An arginine on a helix of the target, a bacterial RidA family protein, lay at the heart of the site, where the starting antibody Fv met it with two aromatic rings, a proline and a glutamate. All structures and binding effects described here were computed, not measured in a laboratory.

Target sequence: MQQRIPVITPEAPAAIGPYSQAVRTDSFLFTSGIIPIDIQTGGISEGSIEEHAHLVFRYLSAVAEAAGTCLARAVKVTIFLTDIAHFQQVNAVYTQYFNEPYPARTALQVAALPKGAMIEVEAVILL

Starting Fv: VH: QVQLQQSGPRLVRPSQTLSLTCAISGDSITRRYAAWSWIRQSPSRGLEWLGRTQYVREWVNKYAVSVESRITVNPDTSRNQFTLQLNSVTPEDTALYYCARSPFTPRKWFVIDYWGQGTLVTVSS VL: QSALTQPASVSGSPGQSITISCTGTSSDVKGIIFVHWYQQHPDKAPKVLLYEGKKRASGVSSRFSGSKSGNTASLTISGLQAEDQADYHCQSLGPGERLVFGGGTKLTVL

Modelled complex:
């Protein structure tokens, strides 16, 4: 029987509902969508879209590390924005966290994100 | 308390390999969310990060572009230490070399919280 | 080519406040949002003063504070003391999680 193992780390926003921070299988880690929560307050962190992108990618890194993998092993990244005009700013931050060969990527505008966030990111990462 | 103790030769001839060792006490080289770096300092270039190793199921290395064709950072878990090897040195590699530890957690993203004592390496004929 | 620019030197008298700047000048490190600051006395290794722009390391006096505006981070030392005479370095990240240092600033206490 294949296993689905939840991943938990205090270095990323805790799951506050019926989901896991990530689930690992035999070959892949699937992360939840991550928004730029300030872990101490539980609300969206103050700051610019660049600061929020940095925080989200650092949270993704922490979840990957807790699962025994790293961002460099990402195969798919999906970026949800409430304003697609922010894409270039997010992309400038993105280059600081990913290297060639880059993961496959989707970026799109959505009507809203939880807690009024401007950005949410999810990833599929090789174990 | 974490301490980083450096050792290695202080004089290296041009075209040879510079080798330095950093022994770790008060911490494990496999500590989660920790990276182990080499940094050098010279009057002309100031502080210059050279590269690092970090453990995630396997060792992952990252090097500065300026030296990536010549550098290797090797961890040794049995001795709780890591080494710098810099090949084909020239006098421009003369510098004060430091080993260092940095966490890479979301709240402390690659801040260098412990430094070795420094080793002045001279590259000359 | 320099990714982070600092003034080469700054001076002040005891009791004054001084500020040391660190500016991202290349497209590869523009937007230096999370800068770390190190103090280095002569013949000593650097030690961390501030991380993530303004968080003080353990044991660091509240006389040291950090701020940022645009692509410039600033270290401010209030109530300047003789023992503050040292070199000060800023550090951030460049492409691919590579570390980048500023050129360093020598602080002279007059």
């Amino acid at each position: 029987m294949q296993q689905r193992i939840p991943v938990i780390t205090p270095e990323a926003p805790a799951a506050i509902g019926p989901y896991s921070q990530a689930v690992r299988t035999d070959s892949f880690l699937f992360t939840s969508g991550i928004i730029p929560i300030d872990i101490q307050t539980g609300g969206i962190s103050e700051g610019s879209i660049e600061e929020h992108a940095h925080l989200v990618f650092r949270y993704l890194s922490a979840v990957a590390e807790a699962a025994g993998t790293c961002l460099a092993r990402a195969v798919k990244v999906t970026i949800f924005l409430t304003d697609i005009a922010h894409f270039q700013q997010v992309n400038a931050v993105y280059t600081q966290y990913f290297n060639e060969p880059y993961p496959a990527r989707t970026a799109l505008q959505v009507a809203a994100l939880p807690k009024g966030a401007m950005i949410e990111v999810e990833a599929v990462i090789l174990l | 308390q974490v301490q980083l103790q450096q050792s290695g030769p202080r004089l290296v001839r041009p075209s040879q390999t510079l080798s330095l060792t950093c022994a770790i006490s008060g911490d494990s080289i496999t500590r989660r969310y920790a990276a182990w770096s080499w940094i050098r300092q010279s009057p002309s270039r100031g502080l210059e990060w050279l590269g690092r190793t970090q453990y995630v199921r396997e060792w992952v290395n990252k090097y500065a572009v300026s030296v990536e064709s010549r550098i290797t950072v090797n961890p040794d878990t049995s001795r709780n230490q890591f080494t710098l090897q810099l090949n084909s040195v020239t006098p421009e590699d003369t510098a004060l070399y430091y080993c260092a530890r940095s966490p890479f957690t979301p709240r402390k993203w690659f801040v260098i919280d412990y430094w070795g004592q420094g080793t002045l390496v001279t590259v000359s004929s | 080519q320099s990714a982070l620019t600092q003034p080469a030197s700054v001076s002040g008298s005891p009791g004054q406040s001084i500020t040391i700047s660190c500016t991202g000048t290349s497209s590869d490190v523009k937007g230096i949002i999370f800068v770390h600051w190190y103090q280095q006395h002569p013949d000593k290794a650097p030690k961390v003063l501030l991380y993530e722009g303004k968080k003080r390391a353990s044991g660091v006096s509240s006389r040291f504070s950090g701020s940022k505006s645009g692509n410039t981070a600033s270290l401010t030392i209030s109530g300047l003391q003789a023992e503050d005479q040292a070199d000060y370095h800023c550090q951030s990240l460049g492409p691919g999680e590579r570390l980048v240092f500023g050129g360093g600033t020598k602080l002279t206490v007059l």

Numbering is sequential along each chain. H: and L: mark the binder's heavy and light chains, and unprefixed residues belong to the target. Each design was compared with its parent, the best design up to that point.

The L:Lys30Ser variant showed essentially unchanged predicted binding and was not kept. Neither side chain made lasting contact with the target from this CDR-L1 position.

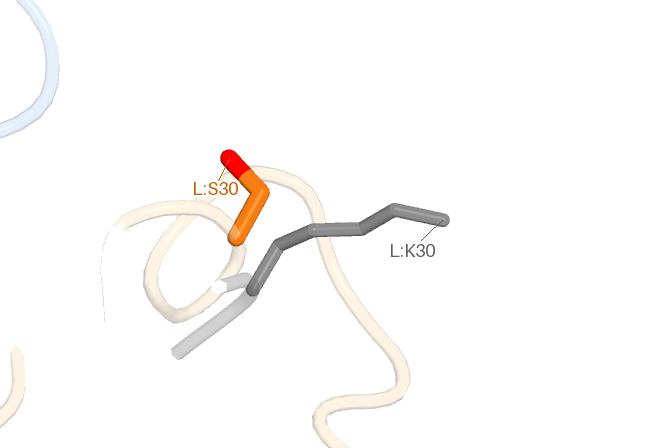
L:Lys30Ser, with the old side chain gray and the new one orange; target residues, blue in close-ups, are too distant to appear. In every panel, a dashed line is a polar contact in that particular model; only those that persist from model to model count as bonds in the text.

H:Thr105Leu/L:Phe34Tyr yielded a looser predicted binder. In CDR-H3, the threonine had rested against Glu11, whereas leucine only grazed Leu55 and Arg58. In CDR-L1, tyrosine added a hydrogen bond to His54 but lost the phenylalanine's contact with Arg58. The pose shifted, and the salt bridge from L:Lys68 to Glu51 broke.

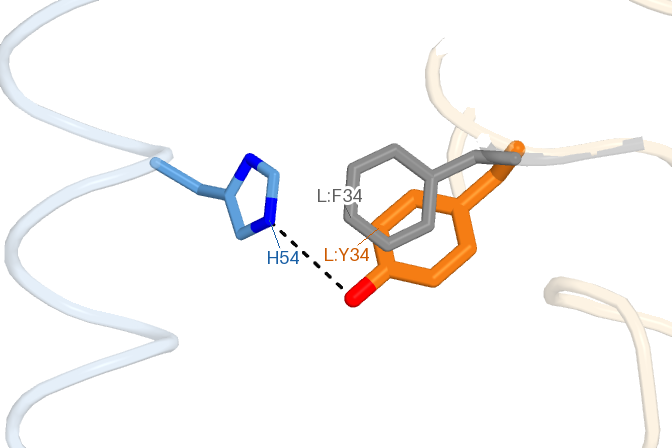
L:Phe34Tyr beside His54, with the parent laid onto the new pose.

With H:Tyr33Trp, modelled binding got worse. The larger CDR-H1 ring still lay against Glu11 and Glu65 but lost both the packing on Ala62 and the hydrogen bond to its backbone. Tyrosine's shape and hydroxyl probably suited this stretch of helix better.

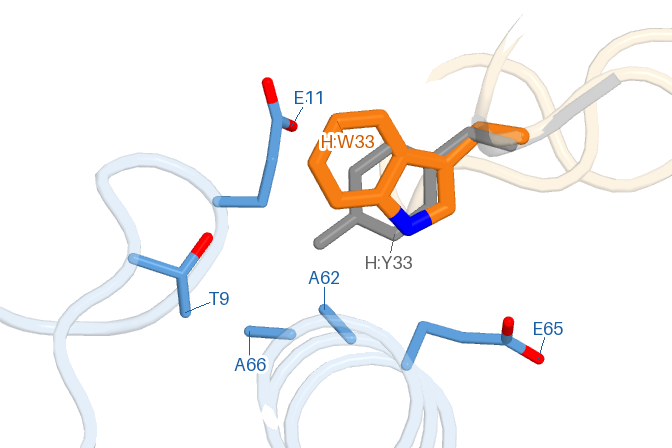
H:Tyr33Trp among Thr9, Glu11, Ala62, Glu65 and Ala66.

Versus the parent, H:Phe104Tyr/L:Phe34Glu/L:Glu97Asn was predicted to bind far worse. The Fv took a different pose, with the ring at H:104 moving from Glu65 to Glu11. L:Glu34 formed a salt bridge with Arg58 but left His54, and L:Asn97 bonded to Glu11 in place of the Gln96 backbone. The new polar contacts apparently did not make up for the original arrangement.

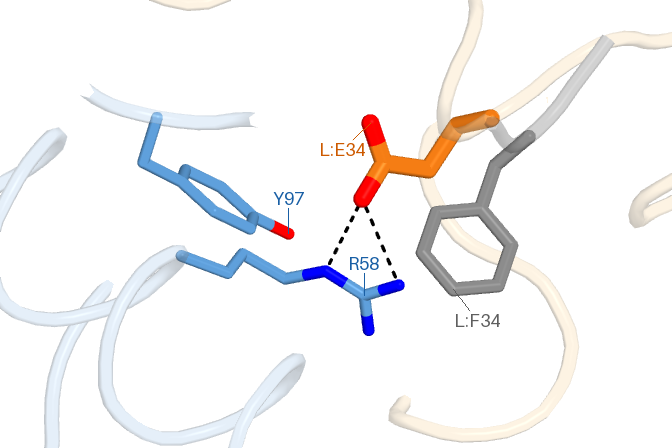
L:Phe34Glu near Arg58 and Tyr97, with the parent laid onto the new pose.

The H:Val56Tyr/H:Arg57Leu/L:Pro95Gln variant showed much poorer predicted binding. In the parent, the two CDR-H2 residues covered Glu65, Gly68 and Thr69, while the CDR-L3 proline brushed Thr95 and Gln96. The variant could not be placed reliably, so its contacts offered no explanation.

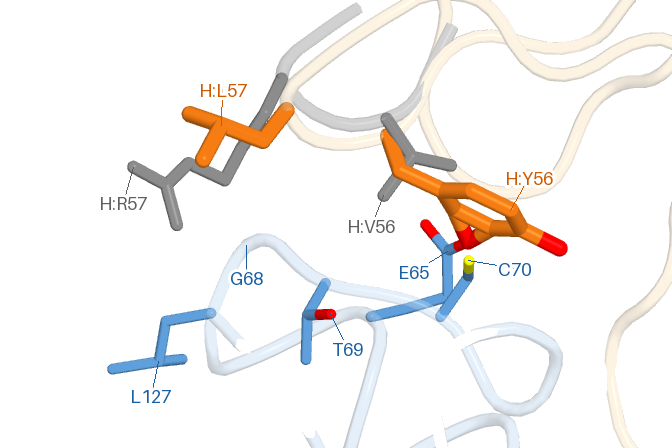
H:Val56Tyr/H:Arg57Leu near Glu65, Gly68, Thr69, Cys70 and Leu127.

H:Thr105Arg/H:Trp109Gln yielded a far looser predicted binder, with no dependable pose. These CDR-H3 swaps removed a threonine lying on Glu11 and an indole spanning Arg58, Ser61 and Tyr97. Losing that broad ring was a plausible cause, though the swaps were not separated.

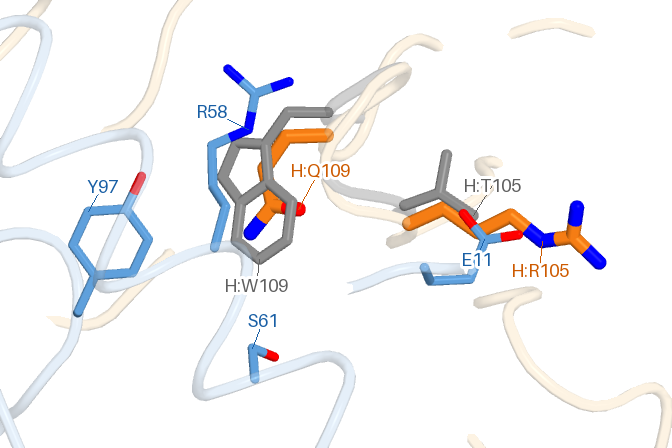
H:Thr105Arg/H:Trp109Gln with Glu11, Arg58, Ser61 and Tyr97.

With L:Glu97Gln, computed binding got better, and this design became the parent. The CDR-L3 glutamate had shared a backbone hydrogen bond with Gln96, whereas glutamine only skimmed Gln96 and Tyr97. L:Gly96 also lost its backbone bond to Thr95, but H:Tyr33 gained a hydrogen bond to Thr9 and H:Arg32 settled against Ala66. The local contacts did not explain the gain; removing the charge may have let the heavy chain seat better.

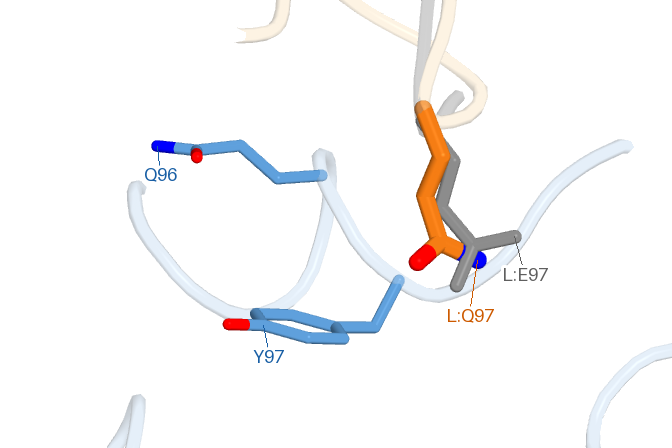
L:Glu97Gln beside the target's Gln96 and Tyr97.

Versus this parent, H:Gln54His/H:Phe104Arg was predicted to bind better, and both swaps were carried forward. Arginine replaced a nonpolar ring against Glu65 with a salt bridge, while histidine in CDR-H2 gave up the glutamine's faint contact with the same residue. H:Val56 also came to rest on Glu65. Charge pairing may have helped, although neither swap was tested alone.

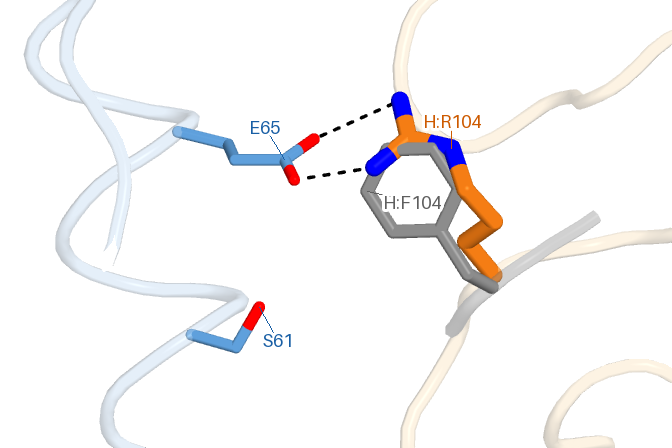
H:Phe104Arg near Ser61 and Glu65.

The H:Trp109Tyr variant showed far poorer predicted binding. Tyrosine still met Arg58 and Tyr97, but H:Arg32 left Ala66, and L:Gln97 lost a hydrogen bond it had by then formed with the Gln96 backbone. The wider indole probably held the interface in a way that a single ring could not.

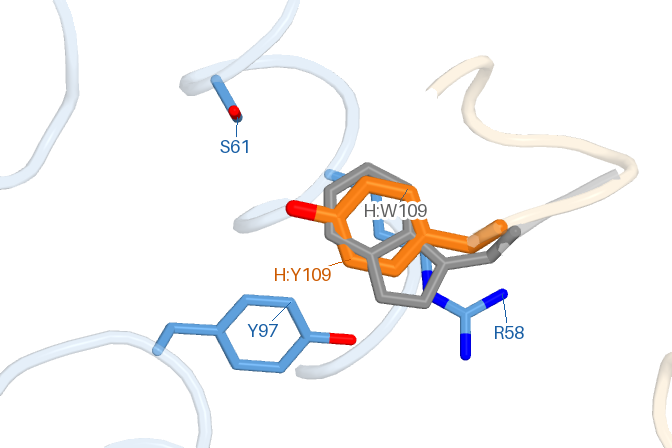
H:Trp109Tyr with Arg58, Ser61 and Tyr97.

H:Val56Tyr/H:Arg57Trp/H:Trp109Ser yielded a much looser predicted binder whose placement was uncertain. It put two bulky rings where the parent touched Glu65, Gly68 and Thr69, and took the indole away from Arg58 and Tyr97. Either change could have been responsible.

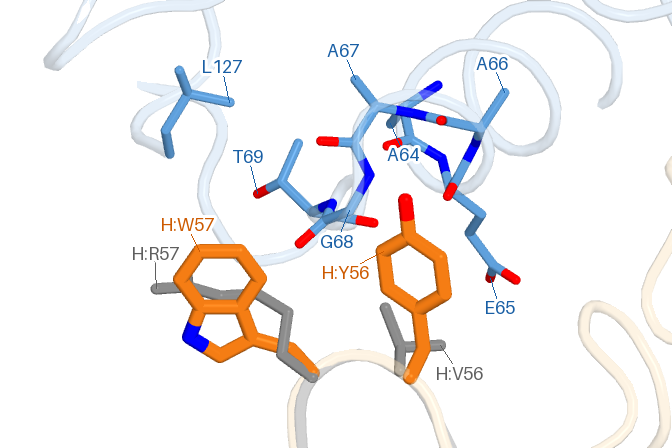
H:Val56Tyr/H:Arg57Trp near Ala64 through Thr69 and Leu127, with the variant laid onto the parent's pose.

With H:Val56Tyr/H:Arg107His/L:Phe34Arg, modelled binding got far worse. Each swap added a polar contact: tyrosine to the Cys70 backbone, histidine to Tyr59, and arginine to Glu51 through a salt bridge. However, the phenylalanine's packing on His54 and Arg58 disappeared, as did the backbone hydrogen bond from H:Pro106 to Arg58. The losses around Arg58 may have outweighed the additions.

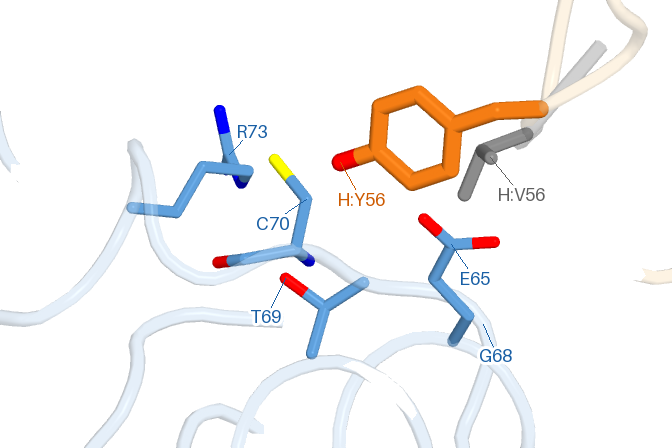
H:Val56Tyr among Glu65, Gly68, Thr69, Cys70 and Arg73.

Versus the parent, H:Arg57Gly/H:Pro103Ser/H:Arg104Ala was predicted to bind better, and all three swaps were kept. Glycine gave up most contact with Gly68 and Thr69 but removed a positive charge near Arg73. Alanine surrendered the Glu65 salt bridge, and H:103 had no stable contact before or after. Glu65 instead gained packing from H:Arg32 and hydrogen bonds from H:His54 and the H:Tyr33 backbone. The smaller residues may together have relieved repulsion and let their neighbours close in.

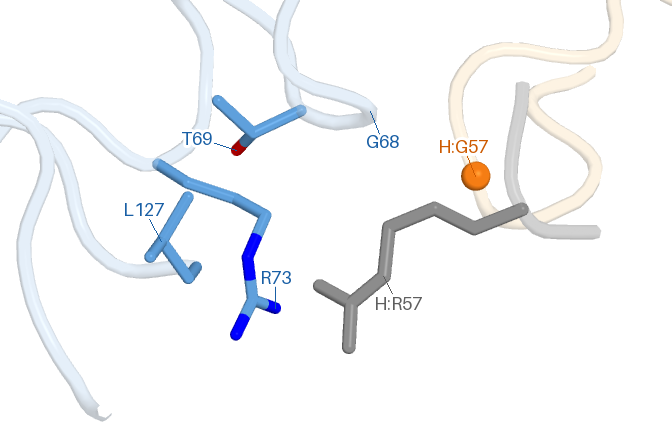
H:Arg57Gly near Gly68, Thr69, Arg73 and Leu127.

The H:Pro106Tyr variant showed much poorer predicted binding. The CDR-H3 proline had nestled among Glu11, Arg58, Tyr59 and Ala62. Tyrosine reached Ile39 and made a backbone hydrogen bond to Arg58 but lost Ala62, while H:Arg32 left Ala66. Proline's compact, rigid ring probably both fitted this spot and shaped the loop.

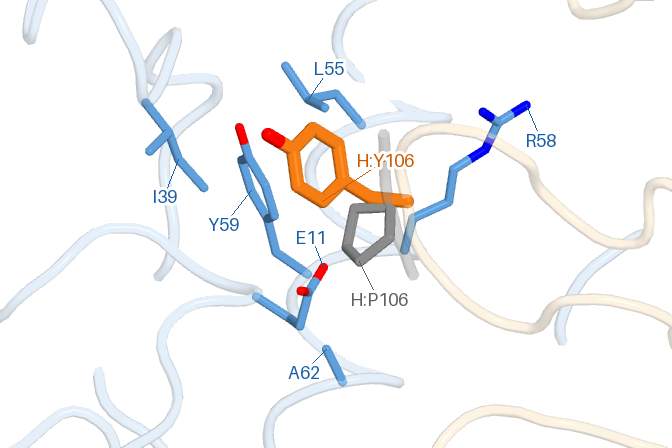
H:Pro106Tyr among Glu11, Ile39, Leu55, Arg58, Tyr59 and Ala62.

H:Tyr33Asn/H:Ala104Thr/L:Phe34Ile yielded a far looser predicted binder. Asparagine kept only the backbone bond to Glu65, abandoning Thr9, Glu11 and Ala62. Isoleucine retained His54 but no longer reached Glu51 or Arg58. Threonine's new hydrogen bond to Glu65 apparently could not offset the loss of two aromatic rings.

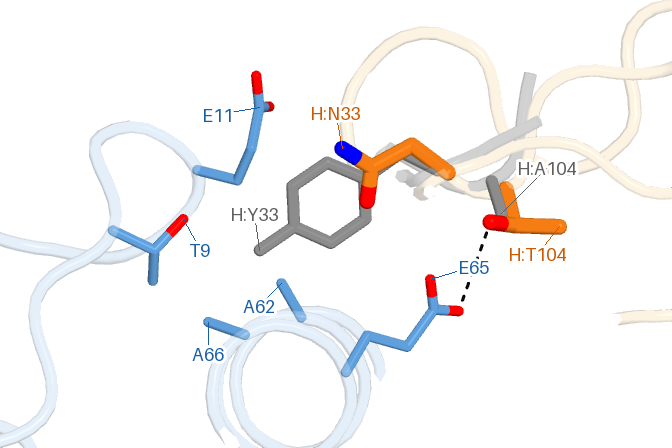
H:Tyr33Asn/H:Ala104Thr with Thr9, Glu11, Ala62, Glu65 and Ala66.

With H:Glu58Tyr/L:Ile32Gly/L:Ile33Val, computed binding stayed about where it was, and the parent was retained. Tyrosine traded a salt bridge with Arg73 for packing against it. Valine only brushed Glu51 and His54 where isoleucine had rested on Glu50 and Glu51, and L:32 made no lasting contact either way. These positions were perhaps tolerant, or their effects cancelled.

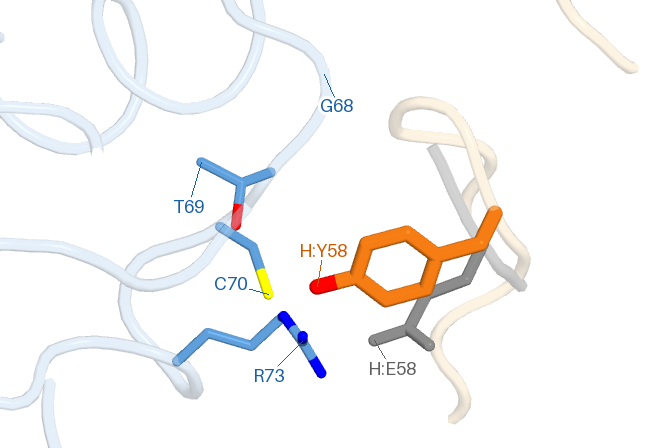
H:Glu58Tyr near Gly68, Thr69, Cys70 and Arg73.

The best design overall carried H:Gln54His/H:Arg57Gly/H:Pro103Ser/H:Phe104Ala/L:Glu97Gln. It was predicted to bind far better than the starting Fv, and its interface was modelled with confidence.

Final Fv: VH: QVQLQQSGPRLVRPSQTLSLTCAISGDSITRRYAAWSWIRQSPSRGLEWLGRTHYVGEWVNKYAVSVESRITVNPDTSRNQFTLQLNSVTPEDTALYYCARSSATPRKWFVIDYWGQGTLVTVSS VL: QSALTQPASVSGSPGQSITISCTGTSSDVKGIIFVHWYQQHPDKAPKVLLYEGKKRASGVSSRFSGSKSGNTASLTISGLQAEDQADYHCQSLGPGQRLVFGGGTKLTVL

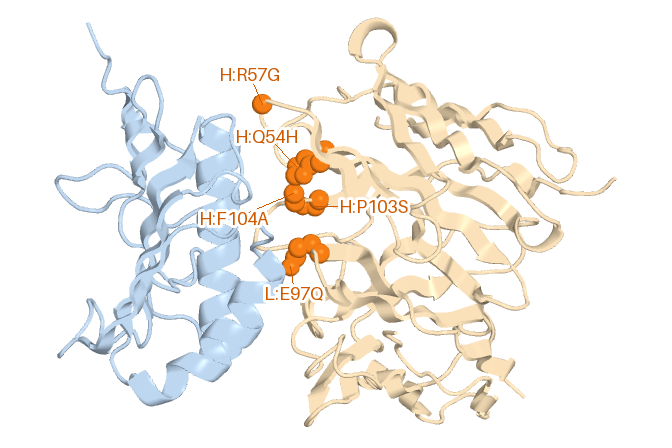
The final complex, with the target pale blue, the binder pale orange and the side chains that differ from the start as orange spheres.

Taken together, the predictions favored a binder that enclosed Arg58 and surrounded Glu65. At Arg58, they called for a broad indole at H:109 and a compact proline at H:106, since tyrosine alone at either position was very costly. L:Glu52 supplied the countercharge, and L:Phe34 spanned Glu51, His54 and Arg58; every design replacing that phenylalanine fared worse, though always alongside other swaps. Near Glu65, they favored tyrosine at H:33, reaching Thr9, Glu11 and Ala62. The best combination also had a hydrogen-bonding histidine at H:54, small residues at H:57 and H:104, and salt bridges to Glu51 and Arg73 from L:Lys68 and H:Glu58. Neutral glutamine was preferred to glutamate at L:97. The predictions argued against resizing the central rings or trading their packing for extra polar contacts and, less certainly, against tyrosine at H:56 or a positive charge beside Arg73.